Mutating a nanobody against a PPOX class F420-dependent oxidoreductase

Target oxidoreductase: MASDQFDPHALLAGSRIGVLATIKSDGLPQLSPVTPFYDQDKSIIYVSMTHGRAKTANLRRDPRAALEVTSSDGRSWATAEGSVTLTGPGTDPNSPEVEALVDYYRGAAGEHPDWQEYRAVMVSDRRVLMALKIERVYGEKLG

Starting nanobody, numbered sequentially along the chain: QVQLQESGGGLVQPGGSLRLSCAASGTEIIVRENGWYRQAPGKERELVASIDLDGIIDYAESVEGRFTISRDNVKNTLYLQMNSLKPEDTAMYYCRDLEFVSWGQGTQVTVSS

In silico complex, binder last:
């Protein structure tokens, strides 16, 4: 197999920077940078966000979203589209909502040096976990 | 992993100024929700200033009007401009990534005559 076949799923899985598009109440998109974690086996992209942000409010109203990633050299890109569910914020460091954020961290970054502090911060910052269930993926390698 | 390194601390007289820098490193790092914290000897670590992805800034009351947080997304660097420094600002200053709950090693600021 000598071909240089581009796989947009691989770019999504390998990217730590993405742009999330959500839908504002007037129908215009809102774009913001996020750190995605793509669980390719489940076809879900996870993003951590805070409860009070505009993107969080948009998703509670309209769960449709898209996430775009661009390779570091600018020559490849991929977009995932789908429907979002939001988990949290949790009010207890040991709640299922905070546990989901712990699982997200472990997948994205590995073991945290102080899980007790991490859990406490997830509660105090009112963190919410976005799960984008992927319905469509597309992308291209340029050149 | 995001790695954070503070610099710019030092010894300064009351009324003086310092600019702290926090360089984020690792593969493809973007500035996120970040903050500056400080810890004086024998005291708990306290928030000094924070800035989120939308640019919303929060300052501790004791530093508002004297300190300015900013960031340079191209350089992946968080700054704290500290003016009109007072002896009570003496502390170890840490930067923090609020999303990943990561800390730098700290840089010492000492304000004395």
């Amino acid at each position: 197999m000598a071909s240089d076949q581009f796989d947009p799923h691989a770019l999504l899985a390998g990217s730590r920077i993405g742009v999330l598009a959500t839908i504002k109440s007037d129908g215009l998109p809102q774009l913001s940078p996020v750190t995605p974690f793509y669980d390719q086996d489940k076809s879900i992209i996870y993003v951590s966000m805070t409860h009070g942000r505009a993107k969080t409010a948009n998703l509670r109203r309209d769960p449709r979203a898209a996430l775009e990633v661009t390779s570091s050299d600018g020559r490849s890109w991929a977009t995932a589209e789908g429907s979002v569910t939001l988990t949290g914020p949790g009010t207890d460091p040991n709640s299922p909502e905070v546990e989901a954020l712990v699982d997200y961290y472990r997948g994205a970054a590995g073991e945290h040096p102080d899980w007790q502090e991490y859990r406490a911060v997830m509660v105090s910052d009112r963190r919410v976990l976005m799960a984008l269930k992927i319905e469509r993926v597309y992308g291209e390698k340029l050149g | 992993q995001v790695q954070l390194q503070e610099s710019g601390g030092g010894l300064v007289q009351p009324g003086g100024s310092l600019r702290l820098s926090c360089a984020a490193s690792g593969t493809e790092i973007i500035v996120r929700e970040n903050g500056w914290y400080r810890q004086a000897p024998g005291k708990e670590r306290e928030l000094v200033a924070s800035i989120d992805l939308d640019g919303i800034i929060d300052y501790a009351e004791s530093v508002e009007g004297r300190f300015t947080i900013s960031r340079d997304n191209v350089k992946n660097t968080l700054y704290l401009q500290m003016n009109s420094l007072k002896p009570e600002d003496t502390a170890m200053y840490y930067c923090r990534d609020l999303e990943f709950v990561s800390w730098g090693q700290g840089t010492q600021v000492t304000v004395s005559s």

None of these binders has been made or assayed; all structures and binding outcomes are predictions.

1. Problem: Is D52N with R96N and F100Y a predicted upgrade over the starting design? Solution: No, it's a large downgrade. Binder Asp52 forms a salt bridge with target Arg53, binder Arg96 forms another with target Glu117, and binder Phe100 rests against target Thr35, Tyr105 and Ala109. The variant has no reliable pose, perhaps because neutral asparagines cannot replace those charge pairs.

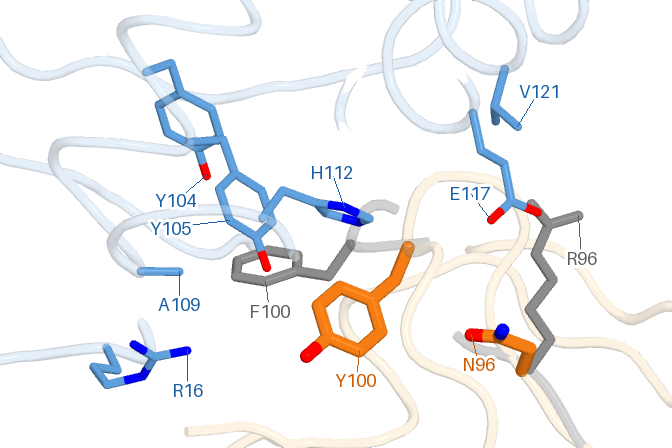
F100Y and R96N laid onto the earlier pose near target Tyr105 and Glu117, with old side chains gray, new ones orange and target residues blue. In every panel, a dashed line is a polar contact in that particular model; some don't hold up in repeat predictions, and the text doesn't count them.

2. Problem: Does E28L with R32K and E99K push predicted affinity up or down? Solution: Down, sharply. Binder Glu28 grazes target Ile17, binder Arg32 hydrogen-bonds to target Thr35, and binder Glu99 lies near target Arg127. A lysine at 99 might repel that arginine, but the variant cannot be placed reliably enough to tell.

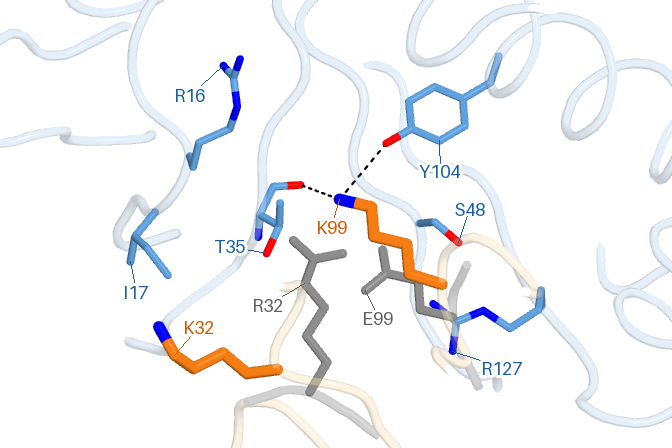
E99K and R32K with target Ile17, Thr35 and Arg127.

3. Problem: Say whether E33T with D54G and F100Y raises predicted binding. Solution: It doesn't; it lowers it greatly. Binder Glu33 pairs with target Arg53 and Arg127, and binder Asp54 also pairs with Arg53. Removing both acids from this basic patch may explain why no convincing complex emerges, though the tyrosine could contribute.

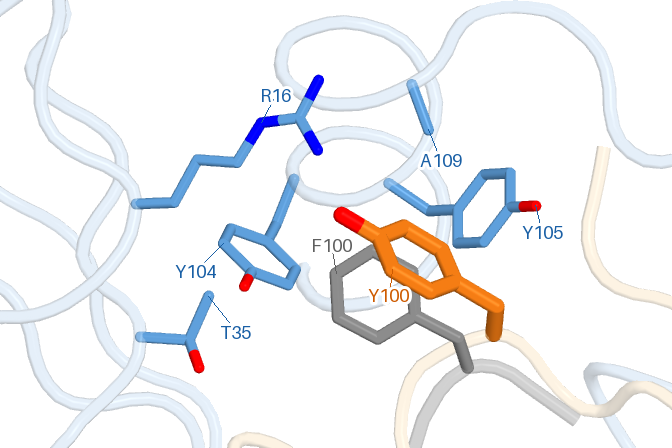
F100Y with target Thr35, Tyr105 and Ala109.

4. Problem: Does R32S with V101I improve modelled binding? Solution: No, it makes binding worse, and the pose is uncertain. Serine may be too short to keep binder Arg32's hydrogen bond to target Thr35. Binder Val101 nestles among target His112, Glu117, Tyr118 and Val121, where isoleucine could be crowded.

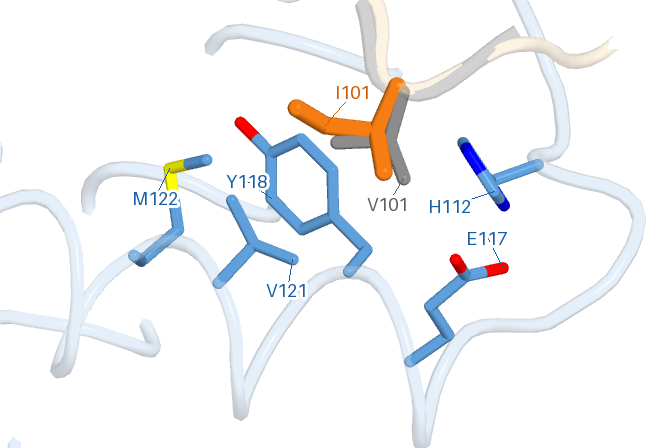
V101I among target His112, Glu117, Tyr118 and Val121.

5. Problem: Is T27Q with E99P a predicted upgrade over the running best? Solution: Yes, it's an upgrade, and both mutations carry forward. In CDR1, binder Thr27 only brushes target Arg16, whereas the longer Gln27 hydrogen-bonds to it. In CDR3, binder Pro99 keeps light contact with target Tyr118, Met122 and Arg127 and may stiffen the loop. Binder Arg96 also switches its salt bridge from target Glu117 to Asp125. Either mutation could supply the gain.

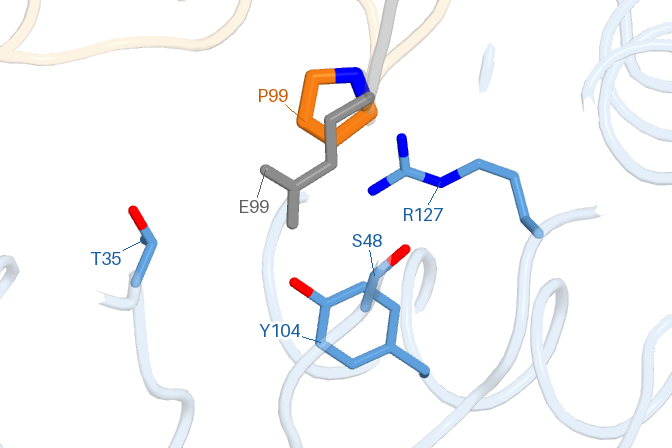
E99P with target Thr35, Ser48, Tyr104 and Arg127.

6. Problem: In your opinion, does I29V with L98N push computed affinity up or down? Solution: Up, and both join the running best. Binder position 29 has no lasting target contact before or after, and binder Asn98, like the leucine, only skims target Asp125 and Arg127. A polar amide may suit those charged neighbours, and binder Pro99 now settles against target Arg127, but the contacts explain little more.

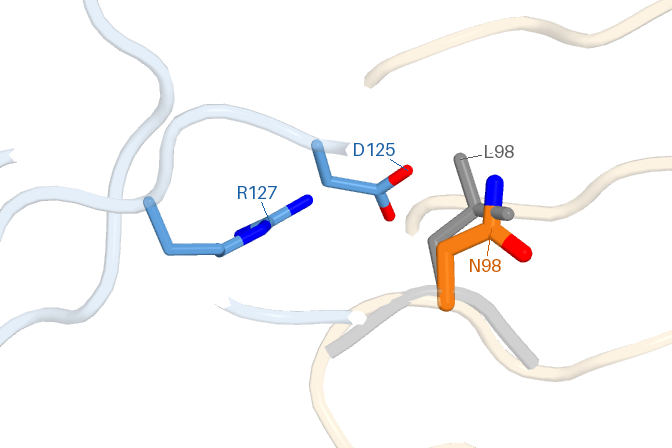
L98N beside target Asp125 and Arg127.

7. Problem: Say whether I30T with F100P raises expected binding. Solution: It doesn't; it lowers it steeply, leaving no dependable pose. Binder Ile30 leans on target Ile17, while binder Phe100 now sits against target Tyr104, Tyr105 and Ala109, its backbone hydrogen-bonded to target His112. Proline removes the aromatic ring and may distort that backbone.

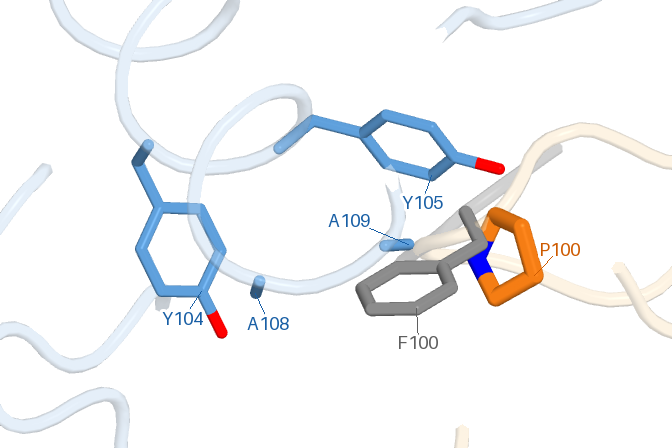
F100P with target Tyr104, Tyr105 and Ala109.

8. Problem: Does D54R with F100L improve predicted binding? Solution: No, it makes binding much worse. In the running best, binder Asp54 pairs with target Lys55, so arginine would put like charges together. Leucine also offers target Tyr104 and Tyr105 less surface than binder Phe100 does. Both reasons are inferences, since the variant's placement is unresolved.

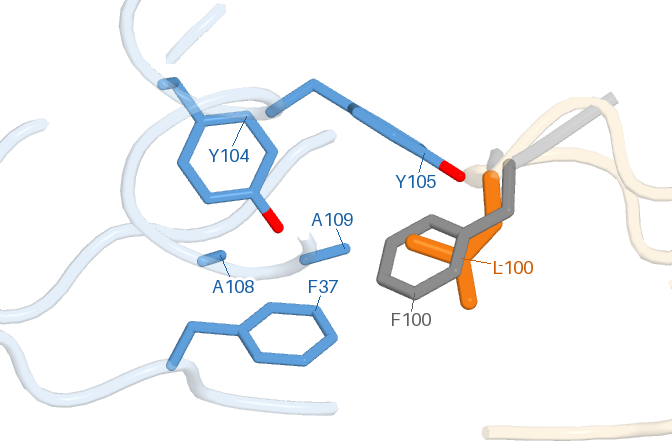
F100L with target Phe37, Tyr104, Tyr105 and Ala109.

9. Problem: Is R32L with F100I a predicted upgrade for binding? Solution: No, it's a sideways move, and neither is kept. Binder Arg32 has no persistent contact by now, whereas Leu32 meets target Ile17. Binder Ile100 retains target Tyr105 and the backbone bond to target His112 but gives up target Tyr104 and Ala109. Binder Arg96 gains contact with target Val121, so gains and losses may cancel.

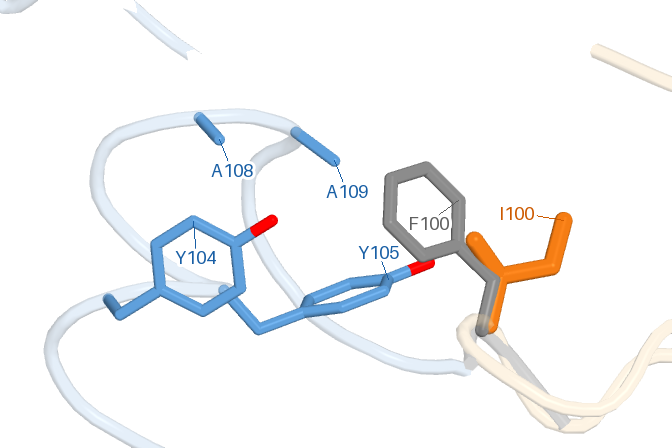
F100I with target Tyr104, Tyr105 and Ala109.

10. Problem: Which way does R96V with F100Y push modelled affinity? Solution: Far down, with no trustworthy pose. Valine cannot reproduce binder Arg96's salt bridge to target Asp125, and tyrosine adds a hydroxyl where binder Phe100 meets target Tyr104, Tyr105 and Ala109. F100Y has fared badly each time, but always alongside the removal of salt-bridging residues.

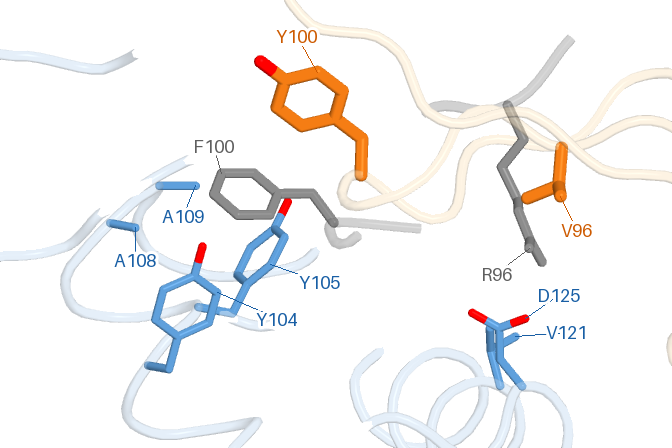
F100Y and R96V with target Tyr104, Tyr105 and Asp125.

11. Problem: Say whether I30S with V31E and N34L raises predicted binding. Solution: It does, greatly, and all three carry forward. Binder Val31 only grazes target Ile17 and Thr35. Glu31 lies against target Arg16 and Ile17, forms a salt bridge with that arginine and makes a backbone hydrogen bond to target Thr35. Binder Ser30 gives up the isoleucine's contact with target Ile17, and binder position 34 still has no steady partner. Elsewhere, binder Arg45 pairs with target Glu117 and binder Asp54 meets target Pro33. The new charge pairs plausibly help, though no mutation is tested alone.

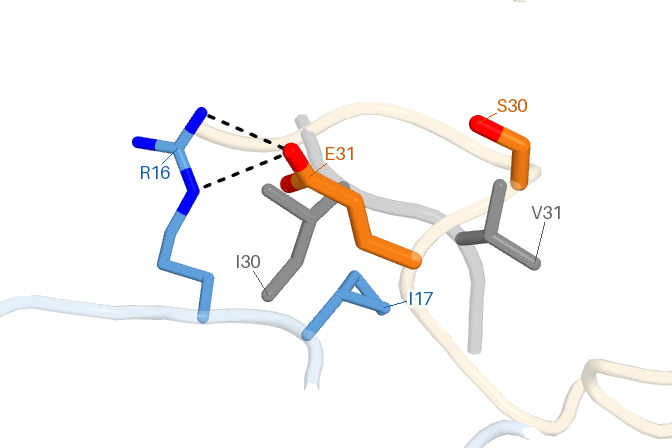
V31E and I30S beside target Arg16 and Ile17.

12. Problem: Does Q27D with V101W improve computed binding? Solution: No, it makes binding far worse, and no clear pose is found. Binder Gln27 now only brushes target Arg16, while binder Val101 fits against target Glu117, Tyr118 and Val121. Tryptophan is probably too bulky there, consistent with the isoleucine variant.

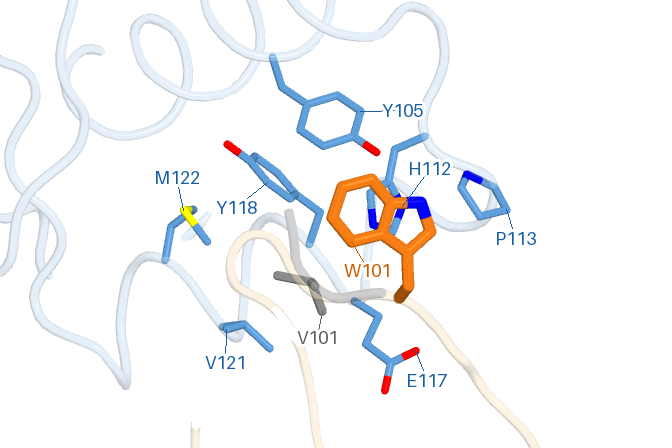
V101W among target His112, Glu117, Tyr118 and Val121.

13. Problem: Is N98E with F100L an expected upgrade over the running best? Solution: No, it's a major downgrade. Binder Glu98 brings a negative charge close to target Asp125, where the asparagine is neutral. Binder Leu100 keeps target Tyr105 and His112 but loses Tyr104 and Ala109. More distant links to target Thr35, Glu117 and Pro33 also go, suggesting that repulsion and thinner packing unsettle the wider interface.

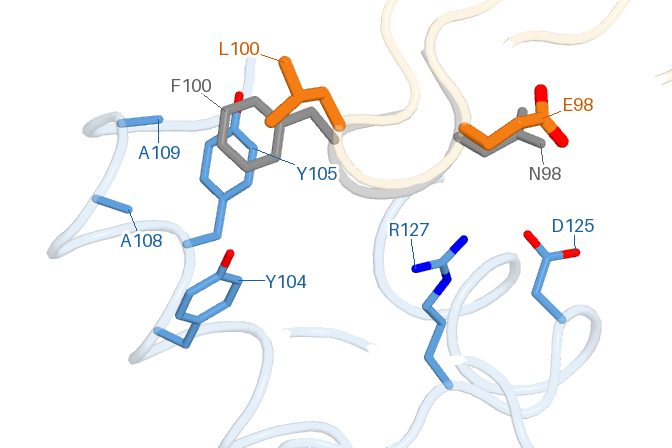
F100L and N98E with target Tyr104, Tyr105 and Asp125.

14. Problem: Would you expect E31Q with P99Y to push predicted affinity up or down? Solution: Down. Binder Gln31 still touches target Ile17 but loses the salt bridge to target Arg16 and the backbone bond to target Thr35. Binder Tyr99 trades proline's contact with target Arg127 for packing and a hydrogen bond with target Tyr104. This apparently fails to compensate, as binder Phe100 loses target Tyr104 and Ala109, and binder Arg45 loses target Glu117.

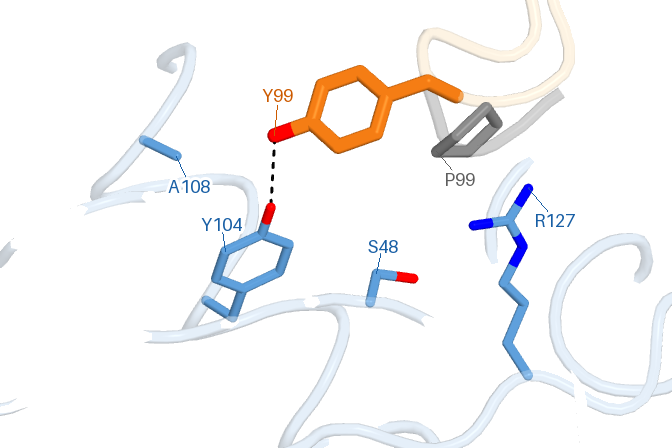
P99Y with target Tyr104 and Arg127.

15. Problem: Say whether E31D with F100H raises modelled binding. Solution: It doesn't; it lowers it severely. Binder Asp31 keeps the charge but loses hold of target Arg16, Ile17 and Thr35, probably because it is shorter. The more polar binder His100 retains only target Tyr105 and the backbone bond to target His112. Binder Arg45 and Pro99 also lose their links to target Glu117 and Arg127, respectively.

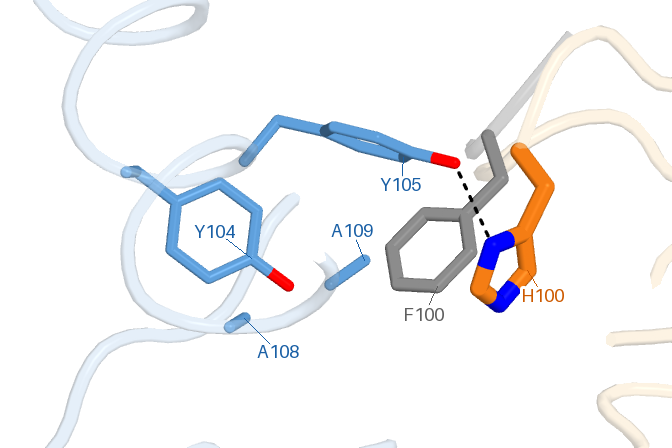
F100H with target Tyr104, Tyr105 and Ala109.

16. Problem: Does D54K with R96Y improve predicted binding? Solution: No, it makes binding much worse, with no credible pose. Binder Asp54 rests on target Pro33 and pairs with target Arg53, while binder Arg96 pairs with target Asp125. Reversing one charge and removing the other would be expected to break both bridges.

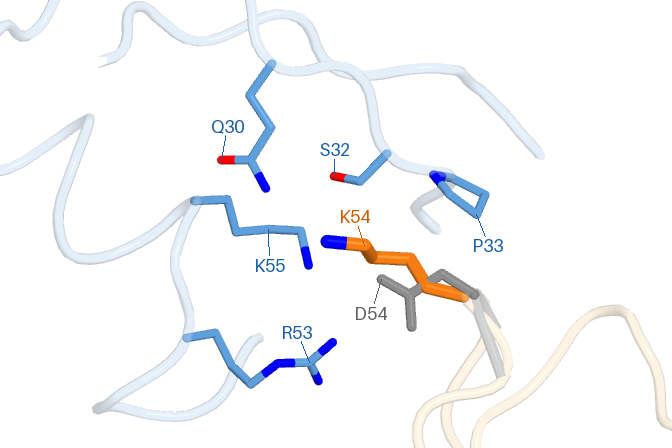
D54K laid onto the earlier pose near target Pro33, Arg53 and Lys55.

17. Problem: Is R96L with P99V a predicted upgrade over the running best? Solution: No, it's a steep downgrade. Leucine lacks the charge that ties binder Arg96 to target Asp125, and valine lacks the rigid ring that binder Pro99 sets against target Arg127. Either loss could matter, and the variant's own contacts remain uncertain.

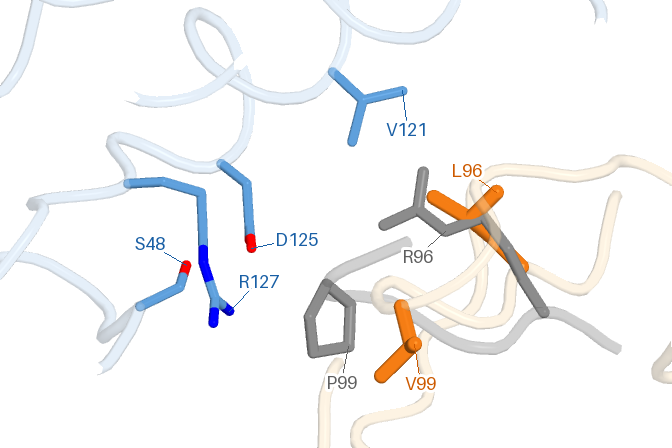
P99V and R96L with target Val121, Asp125 and Arg127.

The overall best is variant 11, which carries T27Q, I29V, I30S, V31E, N34L, L98N and E99P. It has a confidently modelled interface and is predicted to bind far better than the start.

Final sequence: QVQLQESGGGLVQPGGSLRLSCAASGQEVSERELGWYRQAPGKERELVASIDLDGIIDYAESVEGRFTISRDNVKNTLYLQMNSLKPEDTAMYYCRDNPFVSWGQGTQVTVSS

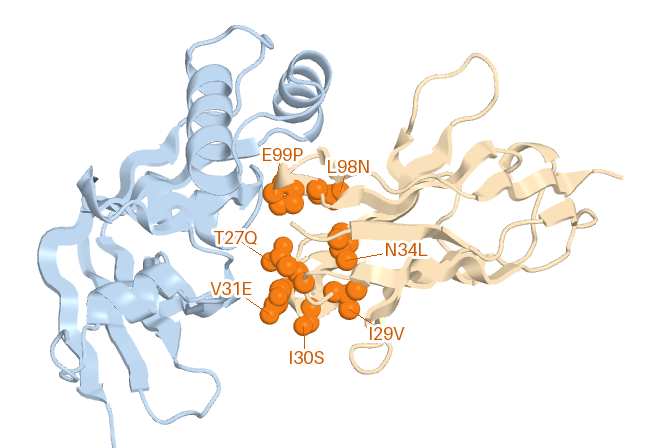
The final complex, with the target pale blue, the binder pale orange and side chains that differ from the start as orange spheres.

The predictions favor a binder that complements this target's charges. Acids face the basic residues: binder Glu31 pairs with target Arg16, binder Glu33 with target Arg127, and binder Asp52 and Asp54 with target Arg53. Position 31 appears to need glutamate's length as well as its charge. In return, binder Arg45 and Arg96 meet target Glu117 and Asp125.

They also favor close nonpolar packing. Binder Phe100 covers target Tyr104, Tyr105 and Ala109, the compact binder Val101 fits by target Tyr118 and Val121, and both make backbone bonds to target His112. Binder Leu53, Ile56, Pro99 and Trp103 add further packing, and neutral Asn98 seems to suit its charged surroundings.

The predictions disfavor removing those paired charges, a positive charge at binder position 54, an acid at 98 and extra bulk at 101. At 100, only isoleucine, accompanied by R32L, holds level with phenylalanine. Every variant combines mutations, so each of these single-position preferences remains an inference.